Editing a minibinder against a Sphingomonas phage tail assembly protein

The target is a phage tail assembly protein from Sphingomonas, possibly a single domain of it: MTDQIPTNQATNLSTRQITLDGPVMHGDTVLIEAGQKVTIRKPGSGELRGLTLSALNQLDVLSLEILLPRITSPQILKGASMDVADLMQFGGEVMDFLLPSAAKAAIRSAFPTE

The starting minibinder: SEEKVKEIGKELVELLRDFAKKDPDSISEEEIQELANELLRKLKKVGFDKALLRYFIFRIIRVARKFLNSELVNKLAEELLKVANQ

Every structure and outcome described here is computed, not measured.

What does Asn85His do in the binder's fourth helix, where the asparagine only grazes the target's Gln58? Predicted binding hardly moves, and the starting design remains the running best. Histidine makes the same faint contact, so it seems to offer nothing new.

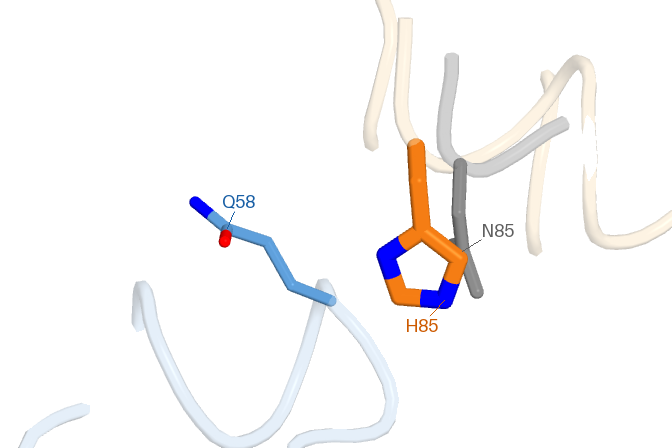
Asn85His beside target Gln58, with the old side chain gray, the new one orange and target residues blue. These views use one predicted model apiece and draw its polar contacts as dashes; only those that persist from model to model count as bonds in the text.

Does Asn85Arg, a longer replacement for that lightly engaged asparagine, fare differently? It too leaves predicted binding about level and is set aside. Arginine donates a hydrogen bond to the backbone of target Leu59, but fixing such a flexible side chain in place may cost what the bond earns.

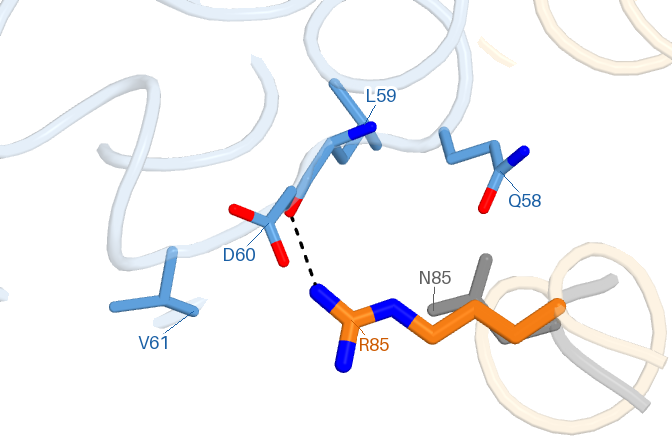
Asn85Arg with target Gln58, Leu59, Asp60 and Val61.

How about Arg59Lys with Lys66Met in the third helix? The arginine lies against target Ile107, Phe111 and the similarly charged Arg108, while the lysine touches target Glu114. No real change in binding is predicted, and neither edit is kept. Lys59 retains Ile107 and Phe111, and Met66 finds no lasting partner, suggesting that the hydrophobic contacts are the ones that count here.

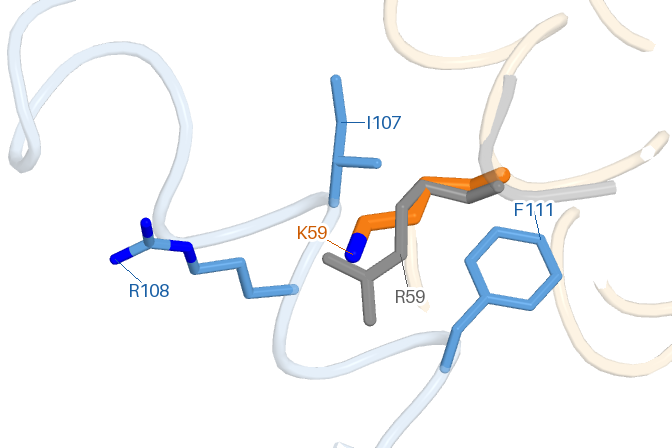
Arg59Lys with target Ile107, Arg108 and Phe111.

What follows from Arg65Asn and Glu78Leu? On the target, Arg65 forms a salt bridge with Asp21, bonds to the Ala85 backbone and touches Gln89, while Glu78 rests on Val84. The pair is predicted to impair binding and is dropped. The modelled complex is too uncertain for new contacts to be read. Losing a long, positive side chain beside an aspartate is a plausible cause, though the edits cannot be separated.

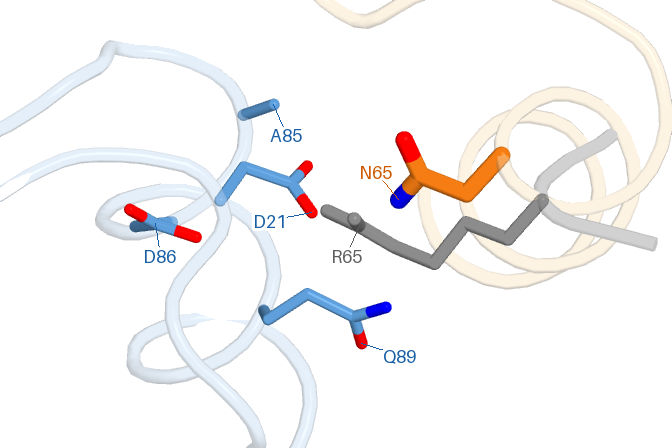
Arg65Asn with target Asp21, Ala85, Asp86 and Gln89.

Suppose we combine Arg54Asn, where the arginine leans on target Gln58 and Met95, with Ser70Arg, where the serine touches target Asp21? This is predicted to improve binding greatly, and both edits enter the running best. Asn54 keeps Met95 and hydrogen bonds to the backbone of target Asn57. Arg70 lies along target Asp21 and Gly22 and forms a salt bridge with Asp83. A positive charge should suit that acidic patch, but either edit could supply the gain.

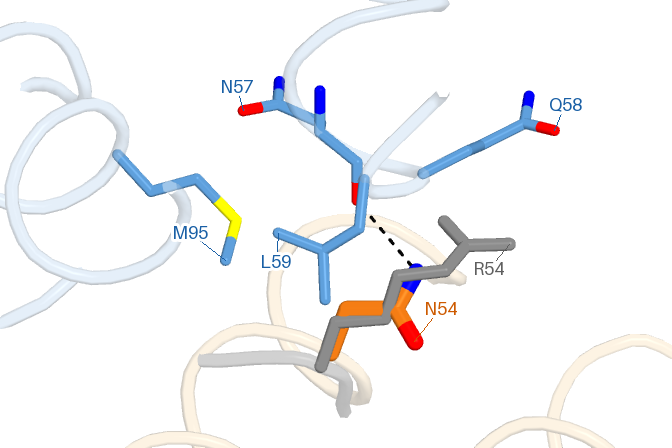
Arg54Asn with target Asn57, Gln58, Leu59 and Met95.

What happens with Tyr55Lys and Arg62Val? The tyrosine contacts target Met95, Asp96, Leu99, Lys104 and Ile107, with a hydrogen bond to Asp96, and the arginine pairs with target Glu93. Together they are predicted to impair binding severely, so both are discarded. Lys55 forms a salt bridge with Asp96 but loses Lys104, and Val62 merely touches target Gln89. A thin lysine probably fills the site less well than a broad ring, and the lost Glu93 bridge may add to the cost.

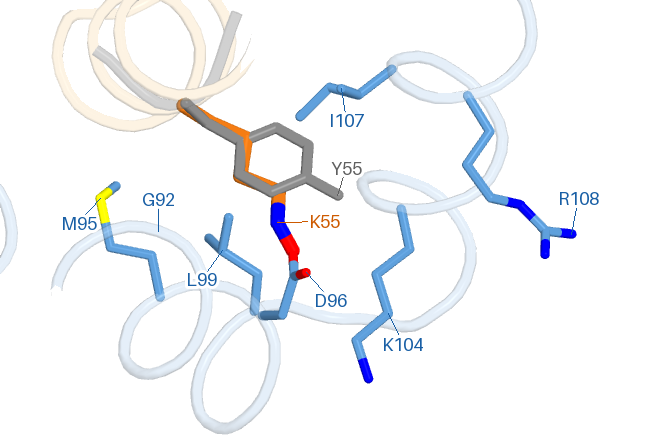
Tyr55Lys with target Met95, Asp96, Leu99, Lys104 and Ile107.

Where do Leu52Phe and Arg59Glu lead? The leucine sits on target Ala103 and Ile107, and the arginine on target Ile107, Arg108 and Phe111. Again the edits are predicted to impair binding heavily, and the running best stands. Phe52 adds target Leu99, but Glu59 holds only Phe111, and the binder's Phe48 loses Ile107. The larger ring may disturb the local fit, or a negative charge may sit badly near target Asp96, despite the neighboring Arg108.

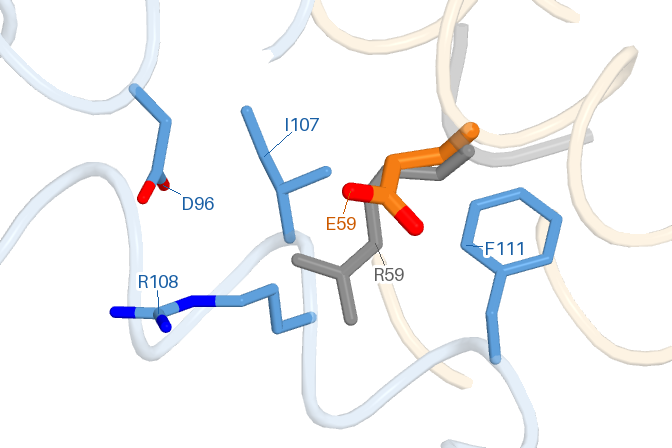
Arg59Glu with target Asp96, Ile107, Arg108 and Phe111.

What does Ile57Pro do in the third helix, where the isoleucine meets target Met88? It is predicted to impair binding and goes no further. Proline scarcely reaches Met88, and the binder's Glu2, Lys6 and Phe48 lose contacts too. Lacking a backbone amide hydrogen, proline likely distorts the helix, which would explain such distant effects.

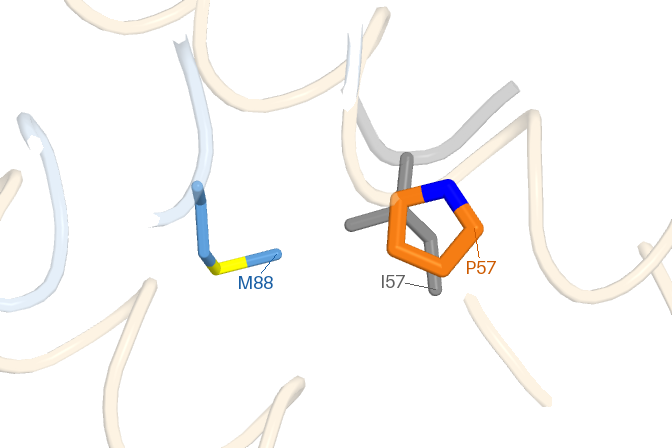
Ile57Pro beside target Met88.

How does Arg70Phe compare, given that the arginine touches target Asp21 and Gly22 and pairs with Asp83? The swap is predicted to impair binding, so arginine stays. The ring lies against both aspartates but cannot form a salt bridge. This lone edit suggests that Arg70 contributed to the earlier gain, probably through its charge.

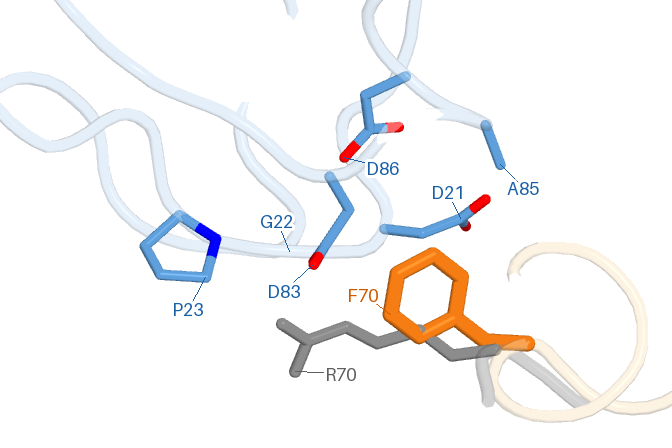
Arg70Phe with target Asp21, Gly22, Asp83 and Asp86.

And Leu52Ile with Arg70Thr, replacing the leucine on target Ala103 and Ile107 and the arginine that pairs with target Asp83? These are also predicted to impair binding and are left behind. Ile52 only brushes its partners, while Thr70 keeps just target Asp21. The missing salt bridge fits the phenylalanine result, though looser packing at 52 may share the blame.

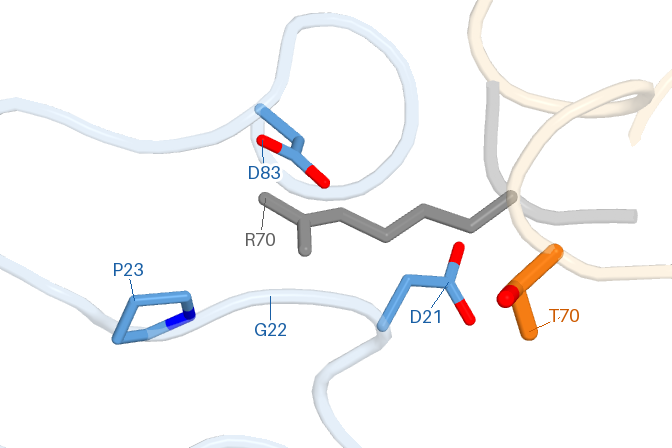
Arg70Thr with target Asp21, Gly22, Pro23 and Asp83.

What of Phe58Ala, which removes a ring lying against target Gln89, Gly92 and Glu93? This edit is predicted to improve binding and joins the running best. The backbone of Ala58 hydrogen bonds to Gln89, while the binder's Ile61 gains target Ala85 and its Arg65 settles against target Asp21. The bulky ring may have been holding the helix off a partly polar surface.

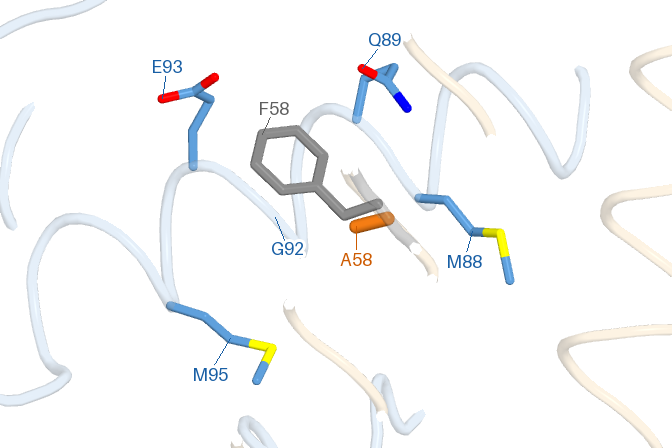
Phe58Ala with target Met88, Gln89, Gly92, Glu93 and Met95.

What comes of Lys6Tyr and Phe48Leu? The lysine, in the first helix, skims target Ser109 and Ala110, and the phenylalanine, in a loop, rests on target Ile107. Binding is predicted to stay much the same, and neither is adopted. Tyr6 packs against Ala110 as Leu48 draws back from Ile107, so a small gain may cancel a small loss.

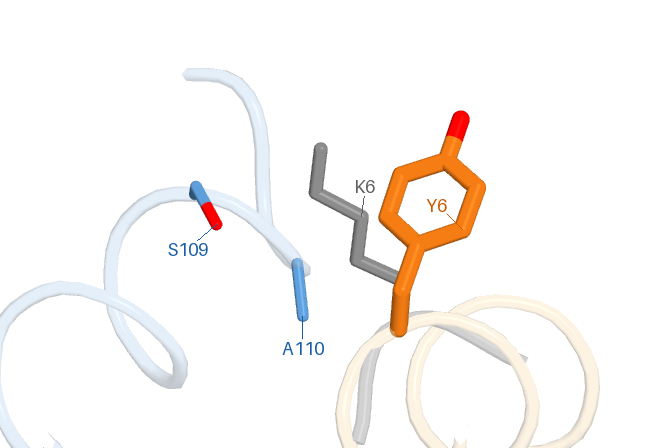
Lys6Tyr with target Ser109 and Ala110.

Do Arg59Met and Val63Lys shift the balance? By now Arg59 forms a salt bridge with target Asp96 as well as touching Ile107, Arg108 and Phe111, and Val63 also meets Phe111. The prediction is essentially unchanged, as is the running best. Met59 keeps Ile107 and Phe111, and Lys63 keeps Phe111. A positive charge at 59 thus appears dispensable while that packing survives.

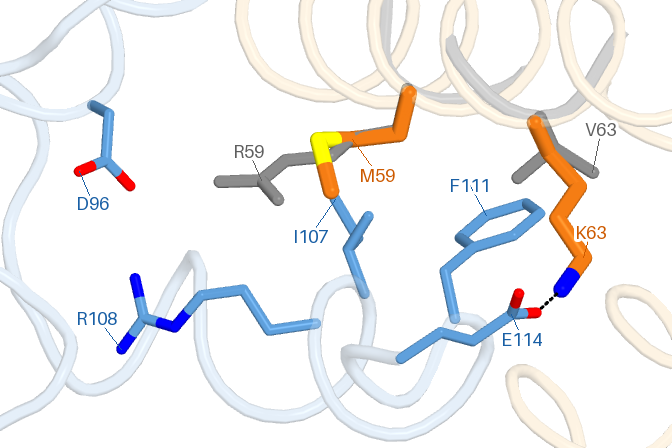
Arg59Met and Val63Lys with target Asp96, Ile107, Arg108 and Phe111.

What about Ile60Thr with Arg65Lys? The isoleucine hardly reaches target Phe111, while the arginine pairs with target Asp21 and Asp86 and bonds to the Ala85 backbone. The two are predicted to improve binding, and both are carried forward. Thr60 remains marginal. Lys65 keeps the Asp86 bridge, touches Asp21 and Ala85, and hydrogen bonds to target Gln89 and the Thr19 backbone. Its compact charged tip may fit this polar site better, although neither edit is tested alone.

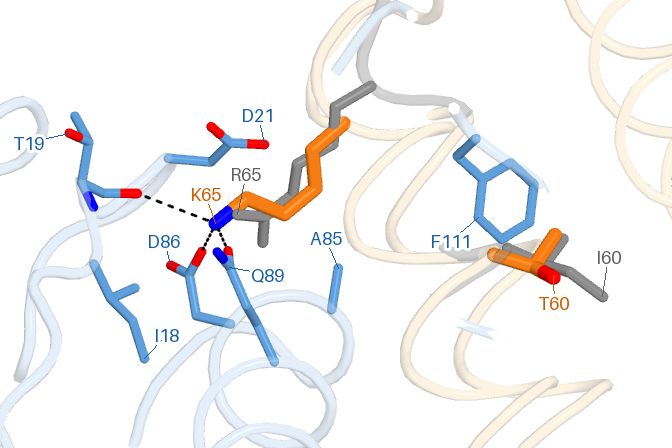
Arg65Lys and Ile60Thr with target Thr19, Asp21, Ala85, Asp86, Gln89 and Phe111.

How do Val13Arg and Ile61Val fare, when the valine touches target Phe111 and the isoleucine covers target Ala85 and Met88? They make no appreciable difference to predicted binding and are not retained. Arg13 trades its packing for a hydrogen bond to the backbone of target Ala110, while Val61 keeps both partners. A slightly smaller hydrophobic residue seems sufficient at 61.

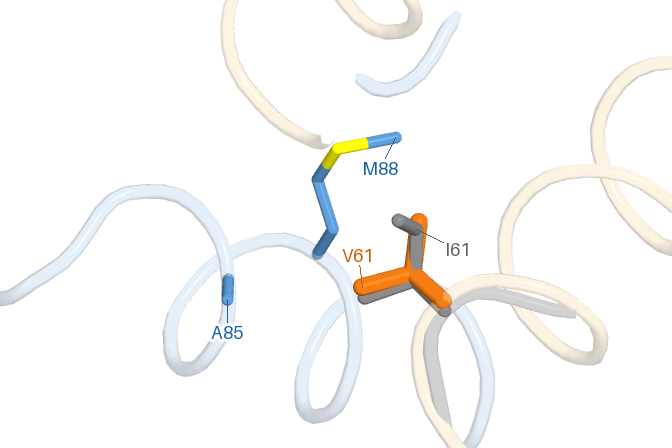
Ile61Val with target Ala85 and Met88.

What is the effect of Ile57Val with Arg59Asn? The isoleucine now just grazes target Met88, and the arginine lies on target Ile107 and Phe111 while pairing with Glu114. Predicted binding holds steady, so the running best does too. Val57 still grazes Met88, and Asn59 keeps both hydrophobic partners. The Glu114 bridge disappears, as does the one from binder Arg62 to target Glu93, suggesting that neither is essential.

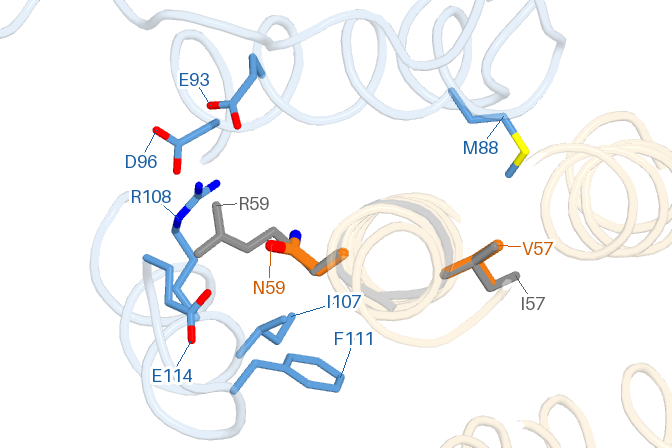
Arg59Asn and Ile57Val with target Met88, Glu93, Ile107, Phe111 and Glu114.

What do Glu78Lys and Asn85Tyr bring? The glutamate rests on target Val84, and the asparagine now hydrogen bonds to the backbones of target Gln58 and Leu59. The pair leaves predicted binding about where it was and is not kept. Lys78 still touches Val84, and Tyr85 bonds instead to the backbone of target Val61. Position 78 seems indifferent to the sign of its charge, and 85 apparently exchanges one polar contact for another.

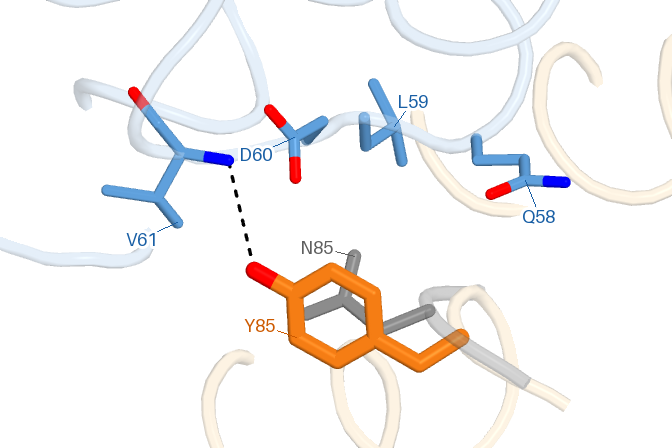
Asn85Tyr with target Gln58, Leu59, Asp60 and Val61.

The best design overall carries Arg54Asn, Phe58Ala, Ile60Thr, Arg65Lys and Ser70Arg. It is predicted to bind far better than the start, with a confidently modelled interface.

Its sequence is: SEEKVKEIGKELVELLRDFAKKDPDSISEEEIQELANELLRKLKKVGFDKALLNYFIARTIRVAKKFLNRELVNKLAEELLKVANQ

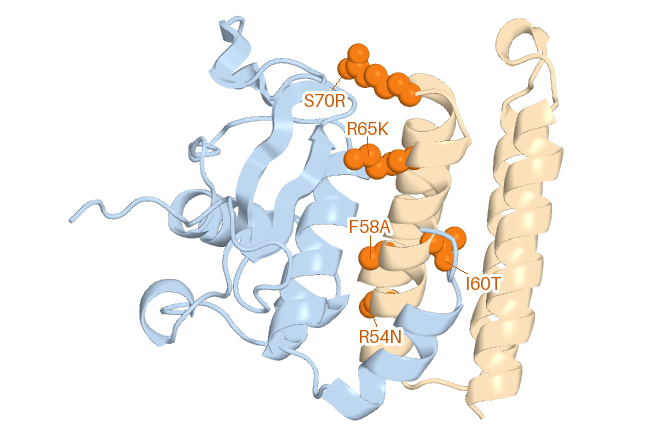
The final complex, with the target pale blue, the binder pale orange and side chains that differ from the start as orange spheres.

So what does this target want from a binder? The predictions favor long, positive side chains facing its acidic patch of Asp21, Asp83 and Asp86: arginine at binder position 70, and lysine, or perhaps arginine, at 65. They also favor covering its hydrophobic residues from Met95 to Phe111 with the binder's Leu52, Tyr55 and Phe56, although the evidence for 52 and 55 comes from paired edits and 56 is never varied.

Between these regions, the predictions favor a small residue at binder position 58, opposite target Gln89 and Gly92, and isoleucine or valine at 61, over target Ala85 and Met88. Asparagine at 54, bonding to the target backbone, belongs to the largest predicted gain. Position 59 accepts positive or neutral residues that keep touching target Ile107 and Phe111, and 85 tolerates several side chains.

The predictions argue against proline at binder position 57, a bulky ring at 58 and loss of the positive charge at 70. Less certainly, they also disfavor lysine at 55, glutamate at 59 and asparagine at 65.